The target is the molybdopterin synthase sulfur carrier subunit from Gammaproteobacteria.

Target sequence: MASRGQSVKVLFFAKLREQLGSSGLELDIPACTVAELKQALITHSQGAWREALEQDNLICAVNQGVAHDQRQVEPGDEVAFFPPVTGG

Starting antibody Fv, with its heavy chain (HC) and light chain (LC) each numbered sequentially: VH: EVQLVQSGAEVKKPGESLKISCKGSGYHRFVSLNGWVRQMPGKGLEWMGIIDTGFSEIRYSPSFQGQVTISADKSITTAYLQWSSLKASDTAMYYCARGGPEDKWTFAYWGQGTLVTVSS VL: DIVMTQTPLSSPVTLGQPASISCRSSQSLVDGDGDNTLSWLQQRPGQPPRLLIYKASNRFSGVPDRFSGSGAGTDFTLKISRVEAEDVGVYYCMQNLNQTYTFGGGTKVEIK

Structure prediction before any mutation:
């Protein structure tokens, strides 16, 4: 009951913001992995965000902790994406 | 497996309000995209709008912007189409449609239709 | 707005013979993944629309293989290789680029 209406907050930083034309969004989705979240975002953009979100060494943080694609994301979490530091 | 069941036929007078529903089963895992399509008697299909409860988005066709309200109740997997004041020209069949598993944006599943008749 | 122009308006066909329906869009329907955002629907008399083809050429589950879609960009074709009595109805193309939708005007297929 207490978590009704909680969403996943997604943030984009640095040049990723410019590449996507977005600083972020909020989603009302079930628990998923970071990989599944990326795919939901790519599908929503009808493929426009695929190149940016599937690039090698994209940095992801879940609730301010660096995360891999298999990290669980739940309603109420904040997920941030950053461009690669070395392969950009 | 995916089924869309629409509310029953309606006979109304001009000026009355109306809210019709489309209840679905088997919502897709991440997002639920529901659309509404009008078919006037003997005419083709016209897109009215969509609602995506996963991305908190409603988008109307320019022809229907301000003419109808699209909404949804995710907890009972139901989408709605609503008029505040019906006109005789609203007499038509109304279909709901939903995105499919192969592509979210393709209307893969269709309800049986709700016939709305508006006459004085 | 993307305009969808469908020809012919009516296609009377001898049973067992092929039918071909054309749909032209006012702009390219290719999305960010390179997919053609064009579908074909069938509406039998008194029934709701039914998806036949999505992304220009993919047959939806349960659709007979006598239905095929082709084309890209702005020009698309639906073919019925051997028309059967149950194929009578109106066929629509539908685009879904940029989270908007437009239907063609429809093509009535009937047995002559």
């Amino acid at each position: 009951m207490a978590s009704r209406g909680q969403s996943v907050k997604v943030l984009f930083f640095a040049k990723l913001r410019e590449q996507l034309g977005s600083s972020g969004l909020e989603l009302d989705i079930p628990a998923c992995t970071v990989a599944e979240l990326k795919q939901a975002l790519i599908t929503h953009s009808q493929g426009a965000w695929r190149e940016a979100l599937e690039q090698d060494n994209l940095i992801c943080a879940v609730n301010q902790g660096v995360a891999h694609d298999q990290r669980q994301v739940e309603p109420g979490d904040e997920v941030a994406f950053f461009p690669p530091v070395t392969g950009g | 497996e995916v089924q869309l069941v629409q509310s029953g036929a309606e006979v109304k007078k001009p000026g009355e309000s109306l809210k019709i529903s489309c209840k679905g089963s088997g919502y897709h895992r991440f997002v639920s995209l529901n659309g509404w399509v009008r078919q006037m008697p003997g005419k083709g299909l016209e897109w009215m709008g969509i609602i995506d409860t996963g991305f908190s988005e409603i988008r109307y066709s320019p022809s229907f912007q301000g003419q109808v309200t699209i909404s949804a109740d995710k907890s009972i997997t139901t989408a709605y189409l609503q008029w505040s004041s019906l006109k005789a020209s609203d007499t038509a069949m109304y279909y709901c449609a939903r995105g499919g598993p192969e592509d979210k944006w393709t209307f893969a599943y269709w309800g049986q239709g709700t016939l709305v008749t508006v006459s004085s | 707005d993307i305009v969808m122009t469908q020809t012919p308006l009516s296609s009377p066909v001898t049973l067992g013979q092929p039918a071909s329906i054309s749909c032209r869009s006012s702009q390219s329907l290719v999305d960010g993944d390179g997919d053609n955002t064009l579908s074909w629907l069938q509406q039998r008399p008194g029934q709701p629309p039914r998806l036949l083809i999505y992304k220009a050429s993919n047959r939806f589950s349960g659709v007979p293989d006598r239905f095929s879609g082709s084309g890209a960009g702005t020009d698309f074709t639906l073919k019925i290789s051997r028309v059967e009595a149950e194929d009578v109805g109106v066929y629509y193309c539908m685009q879904n680029l940029n989270q908007t939708y437009t239907f063609g005007g429809g093509t009535k297929v009937e047995i002559k």

Every effect reported here rests on how a structure prediction model rates the interface, so structures and outcomes alike are computed, not measured.

Step 1 is LC Q99K, in CDR-L3, and its predicted outcome is a greatly destabilized complex. The original glutamine hydrogen-bonds to the backbone of target His44, while its own backbone bonds to target Gln46. With lysine, the model cannot place the antibody reliably, so there are no new contacts to read. A longer, charged side chain may be a poor substitute for a neutral amide here.

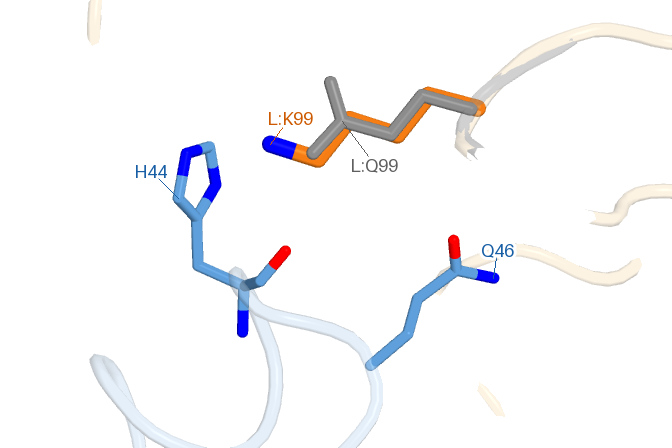
LC Q99K is laid onto the earlier design's pose, with the old side chain in gray, the new one in orange, and target His44 and Gln46 in blue. Here and below, any dashes link polar atoms that lie close in one sampled model; the text counts only contacts that most of the models share.

Step 2 is HC D52N, in CDR-H2. Judged against the working design, still the starting sequence, its predicted hold on the target is looser. Aspartate and asparagine both only graze target His44. Elsewhere, HC Glu57 gains contact and a hydrogen bond with that histidine, and LC Asp31 meets target Gln46. These gains do not explain the decline, and the aspartate stays.

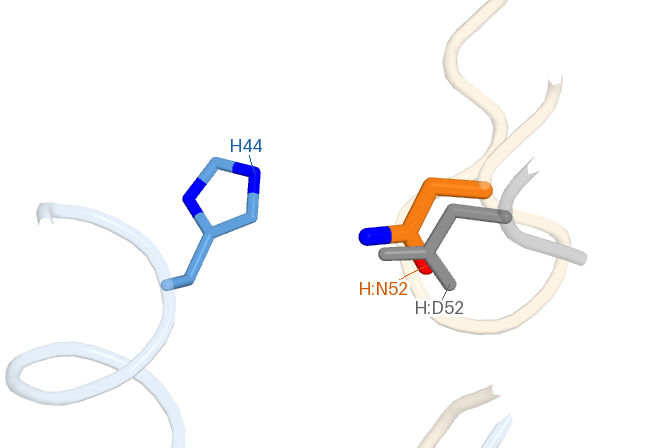
HC D52N is shown beside target His44.

Step 3 is HC R29K, in CDR-H1, which the model says likely enhances binding. Arginine forms a salt bridge with target Glu36 and a hydrogen bond to the backbone of target Ala31. Lysine keeps the hydrogen bond, gives up the salt bridge and rests against target Pro30, while HC Glu57 gains a hydrogen bond to target His44. The slimmer cation may fit this target loop better. The replacement enters the working design.

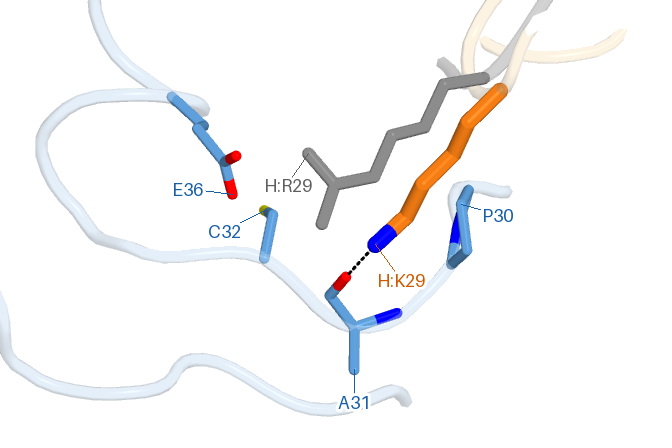
HC R29K is shown with target Pro30, Ala31, Cys32 and Glu36.

Step 4 is HC T53L/P101E, in CDR-H2 and CDR-H3 respectively, and we'd expect stronger binding than the working design's. HC position 53 merely brushes target Asp28 as either threonine or leucine, and HC position 101 has no lasting target contact as either proline or glutamate. Direct contacts therefore do not account for the gain. Removing a branched threonine or a rigid proline could let a loop settle differently, but neither replacement can be credited alone. Both are carried forward.

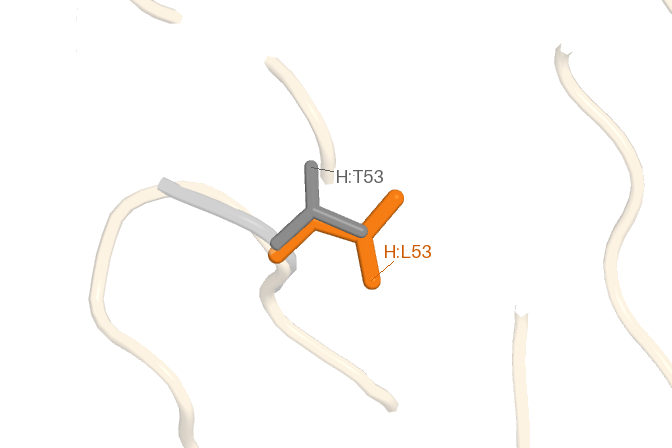
HC T53L is shown with no target residue near enough to draw.

Step 5 is HC K29R, a return to the original residue, and its computed effect on binding is unfavorable. In the current working design, the lysine lies against target Pro30 and Cys32 and now forms a salt bridge with target Glu36. Arginine keeps the proline contact and the bridge, but trades the cysteine contact for a hydrogen bond to the backbone of target Ala31. Since either residue can form the bridge, the preference may be one of shape. Lysine, now favored in two backgrounds, stays.

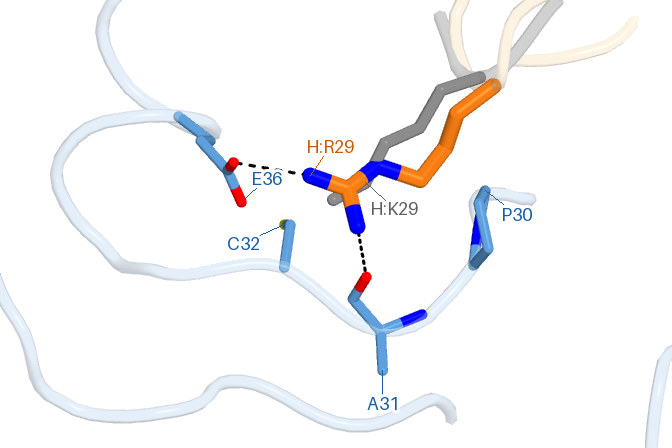
HC K29R is shown with target Pro30, Ala31, Cys32 and Glu36.

Step 6 is HC E57H, in CDR-H2, and the modelled outcome is a less stable complex. Glutamate hydrogen-bonds to target His44, whereas the new histidine makes no persistent contact with the target. A carboxylate on a flexible arm is a good acceptor for an imidazole NH, and a stiffer ring probably cannot reproduce that geometry. The glutamate is retained.

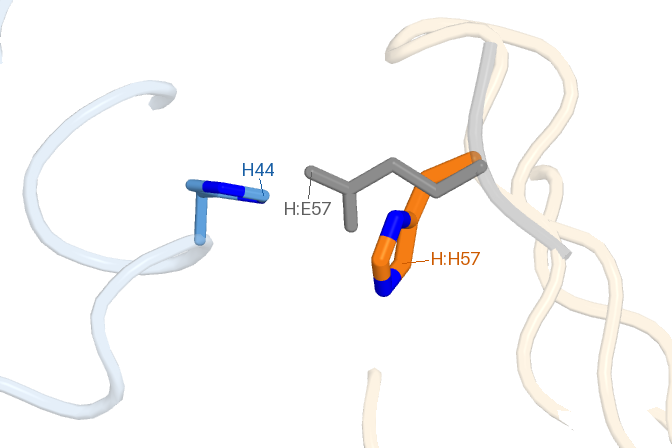
HC E57H is shown beside target His44.

Step 7 applies LC Q99K to the current working design, and the predicted hold on the target is much looser. This time there are contacts to inspect. Lysine touches target His44 and hydrogen-bonds to it, but glutamine's bonds to the backbone of that histidine and to target Gln46 are both gone. The inference is that hydrogen bonds are not interchangeable, and that those involving backbone help seat this loop. The replacement is dropped.

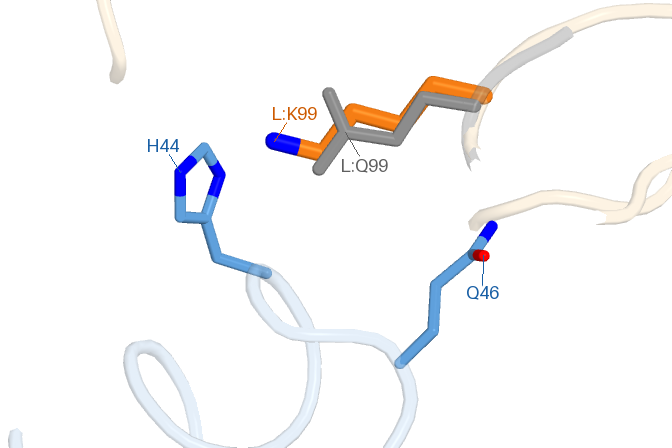
LC Q99K is shown with target His44 and Gln46.

Step 8 is HC D52I, which according to the model likely diminishes binding sharply. Isoleucine, like aspartate, makes only glancing contact with target His44, but the framework residue HC Lys74 loses its hydrogen bond to the backbone of target Asp28. Both asparagine and isoleucine remove a negative charge and both fare worse, so the carboxylate may help organize CDR-H2, with a branched hydrophobic group the more disruptive substitute. Aspartate remains.

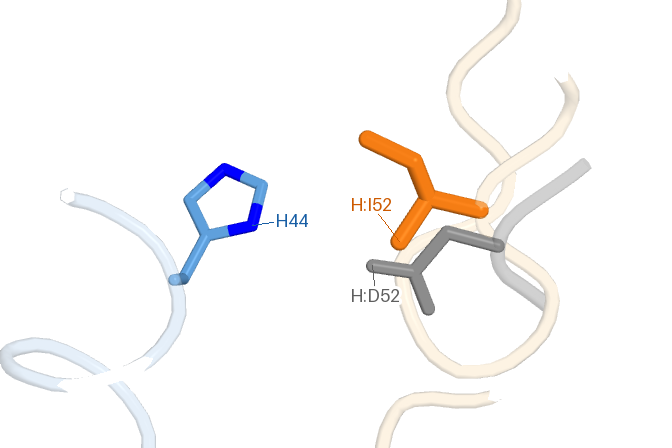
HC D52I is shown beside target His44.

Step 9 is HC F30Y, in CDR-H1, for which we'd expect far weaker binding than the working design's. Phenylalanine nestles among target Ile29, Cys32, Glu36 and Ala40, where a loop meets a helix. Tyrosine only skims the last two, and neighboring HC Lys29 loses contact with target Pro30 and Cys32. This largely nonpolar site seems to lack the room or the partner for an added hydroxyl. Phenylalanine is kept.

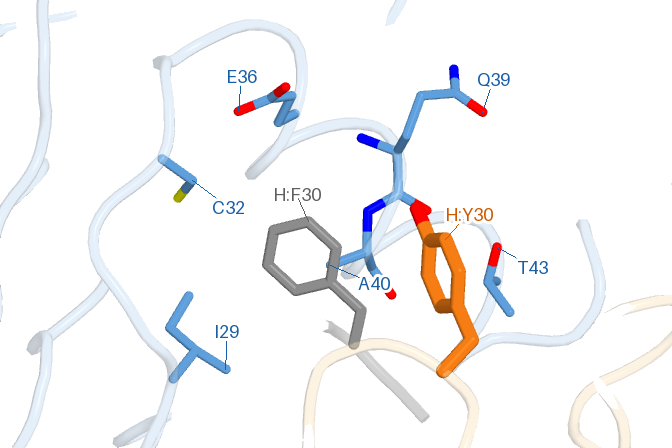
HC F30Y is shown among target residues including Ile29, Cys32, Glu36 and Ala40.

Step 10 is HC K104D, in CDR-H3, and the predicted effect on binding is strongly unfavorable. Lysine leans on target Thr43, while the aspartate variant yields no trustworthy arrangement of the complex. The replacement both shortens the side chain and reverses its charge, so we cannot tell which change matters more. The working design keeps lysine.

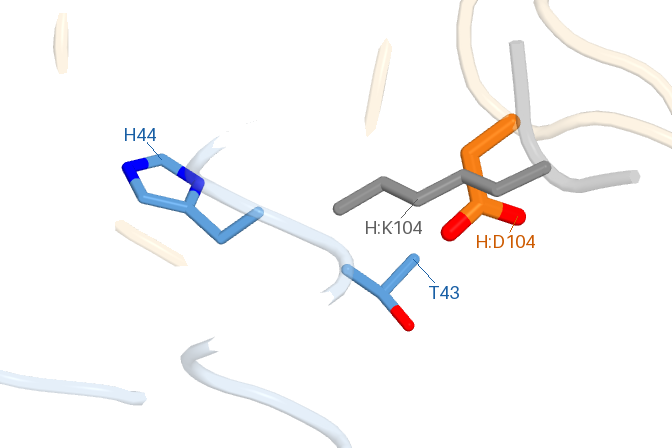
HC K104D is shown with target Thr43 and His44.

Step 11 is LC G32V, in CDR-L1, which is computed to destabilize the complex severely. Glycine makes a backbone-to-backbone hydrogen bond with target Gln46. Valine loses it and touches target Gly47 instead. Farther away, HC Phe55 leaves target Ala40, and HC Lys74 presses against target Asp28 but no longer bonds to its backbone. Glycine permits close approaches and backbone angles that valine resists, so the added bulk may shift the whole antibody. Glycine stays.

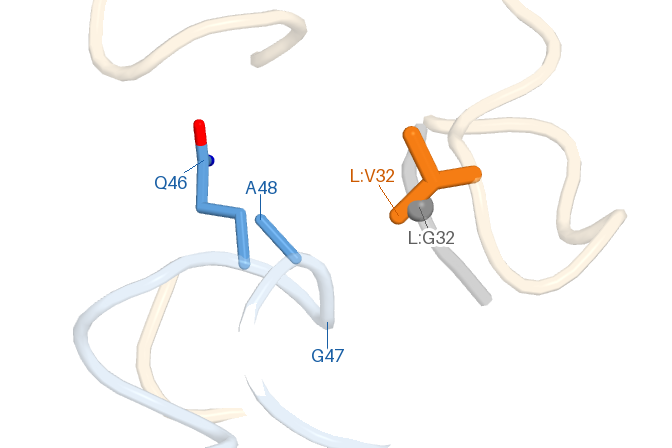
LC G32V is shown with target Gln46, Gly47 and Ala48.

Step 12 is HC F30L. Compared with the working design, its modelled grip is far looser. Leucine reaches target Ile29 and Pro30 but misses target Cys32, Glu36 and Ala40, and HC Lys29 loses both its cysteine contact and its salt bridge. Read alongside the tyrosine result, this suggests that neither hydrophobicity nor aromaticity alone is enough: the site favors a flat, wholly nonpolar ring spanning loop and helix. Leucine is not adopted.

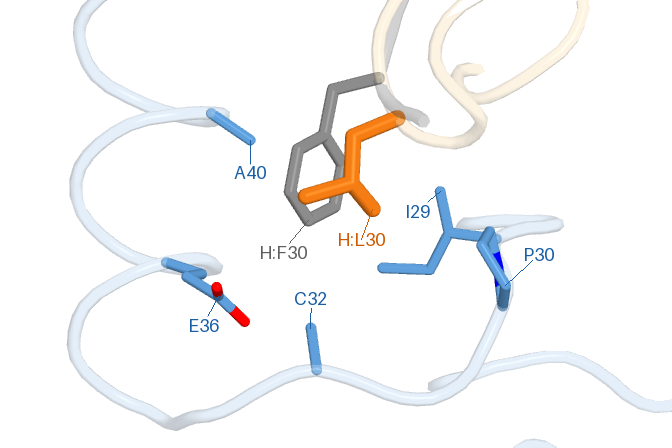
HC F30L is shown with target Ile29, Pro30, Cys32, Glu36 and Ala40.

Step 13 is LC Q99S, and from what the model says, it likely diminishes binding. Serine preserves the bond from its own backbone to target Gln46 but loses the one to the backbone of target His44, presumably for lack of reach. HC Glu57 also loses its bond to that histidine. Keeping part of glutamine's bonding may be why serine costs less than lysine. The working design is unchanged.

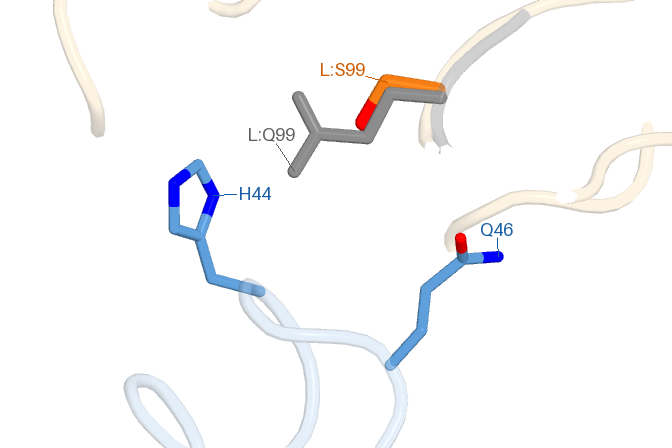
LC Q99S is shown with target His44 and Gln46.

Step 14 is HC F55M/LC Q99S, and we'd expect binding to be much weaker than the working design's. HC Phe55, in CDR-H2, covers target Leu25 and Leu27 on a strand and target Ala40, Leu41 and His44 on the helix. Methionine loses target Leu25 and Leu41, and the hydrogen bonds missing in step 13 are missing again. Because the pair fares worse than serine alone, methionine probably adds a cost in this background, as a thin, flexible chain replacing a broad ring might. Neither replacement is kept.

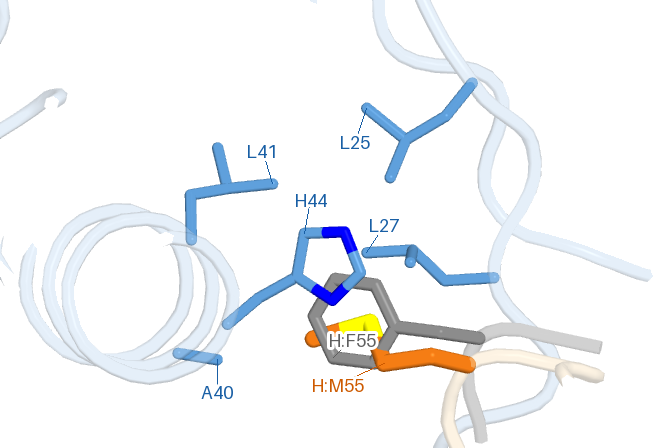
HC F55M is shown with target Leu25, Leu27, Ala40, Leu41 and His44.

Step 15 is HC G54W, in CDR-H2, and its computed effect on binding is essentially null. Tryptophan preserves glycine's backbone-to-backbone hydrogen bond with target Asp28 and adds contacts with target Ile29, Pro30 and Ala40. Meanwhile, HC Lys29 loses target Pro30 and Cys32, and HC Phe30 loses target Ala40. The large indole appears to take over surface that CDR-H1 already covers, so gains and losses may cancel. It is not carried forward.

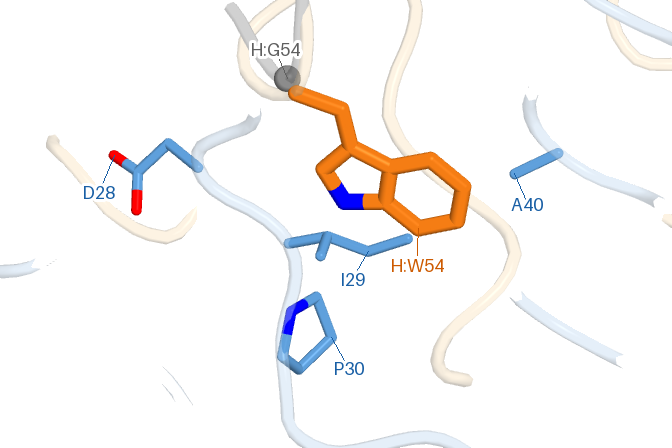
HC G54W is shown with target Asp28, Ile29, Pro30 and Ala40.

Step 16 is HC W105N, in CDR-H3, and the predicted outcome is a far less stable complex. Tryptophan hydrogen-bonds to the backbone of target Thr43 and lies against target His44 and Gln46. With asparagine, the model finds no dependable binding geometry. An amide can donate a hydrogen bond too, but it probably lacks the reach and surface that let the indole do both jobs. Tryptophan remains.

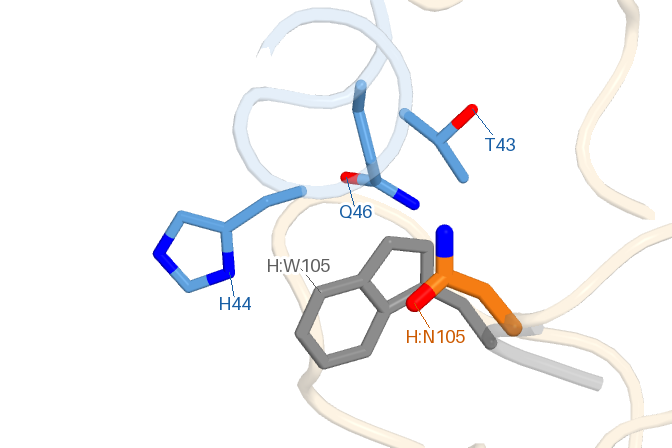
HC W105N is shown with target Thr43, His44 and Gln46.

Step 17 is HC G54I. Judged against the working design, its predicted hold is firmer. Isoleucine keeps the backbone pairing with target Asp28 and adds close contact with that residue and target Ile29, while HC Lys104 gains a hydrogen bond to target His44. There are losses too: HC Lys29 leaves target Cys32, and HC Phe30 and HC Phe55 leave target Ala40. Unlike tryptophan, however, isoleucine lets HC Lys29 stay on target Pro30, so it may add surface with less crowding. The replacement is adopted.

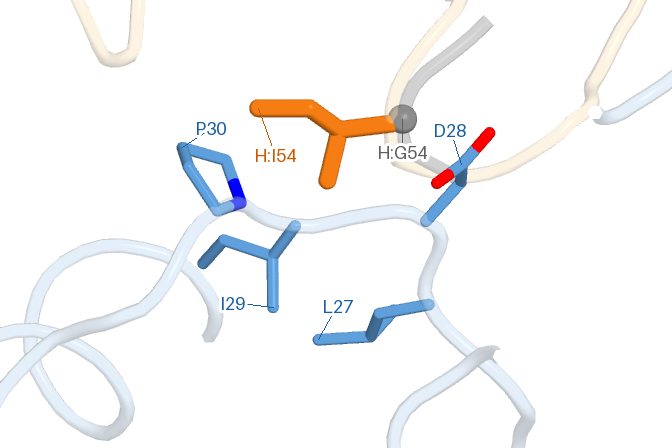
HC G54I is shown with target Leu27, Asp28, Ile29 and Pro30.

The best design overall carries HC R29K/T53L/G54I/P101E and an unchanged light chain. It is predicted to bind far better than the starting antibody, and its interface is modelled with confidence.

Final sequence: VH: EVQLVQSGAEVKKPGESLKISCKGSGYHKFVSLNGWVRQMPGKGLEWMGIIDLIFSEIRYSPSFQGQVTISADKSITTAYLQWSSLKASDTAMYYCARGGEEDKWTFAYWGQGTLVTVSS VL: DIVMTQTPLSSPVTLGQPASISCRSSQSLVDGDGDNTLSWLQQRPGQPPRLLIYKASNRFSGVPDRFSGSGAGTDFTLKISRVEAEDVGVYYCMQNLNQTYTFGGGTKVEIK

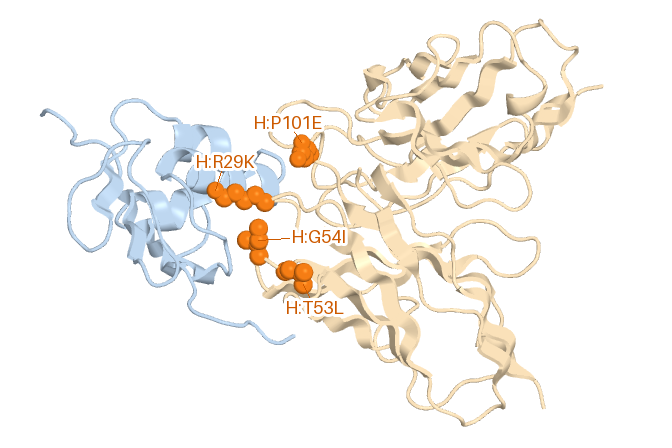
The whole final complex is shown with the target in pale blue, the binder in pale orange, and the side chains that differ from the start as orange spheres.

Against this target, the predictions favor a binder with two nonpolar aromatic anchors: HC Phe30 against target Ile29, Pro30, Cys32 and Glu36, and HC Phe55 against target Leu25, Leu27, Leu41 and His44. Beside them, they prefer lysine to arginine at HC 29, and a medium-sized hydrophobic residue, isoleucine, at HC 54, where tryptophan brings no net gain. Target Asp28 is held by the backbone of HC Ile54 and the positive side chain of HC Lys74.

Along target Thr43 to Gln46, the predictions favor well-placed hydrogen bonds, supplied by an indole at HC 105, a long lysine at HC 104, a carboxylate at HC 57 and an unhindered glycine backbone at LC 32. Glutamine is preferred at LC 99, although in the final model it keeps only its backbone bond to target Gln46. The backbones of LC Asn96 and LC Asn98 bond to that same residue, and LC Asp33 pairs with target Arg50, but these positions are untested. HC Asp52 is favored despite little direct contact, as are HC Leu53 and HC Glu101 taken together.

The changes to avoid, by these predictions, are adding a hydroxyl to the ring at HC 30, exchanging that ring (and probably the one at HC 55) for an aliphatic chain, and removing the carboxylate at HC 52 or HC 57. Also disfavored are aspartate at HC 104, a small amide at HC 105, branched bulk at LC 32, and lysine or serine at LC 99.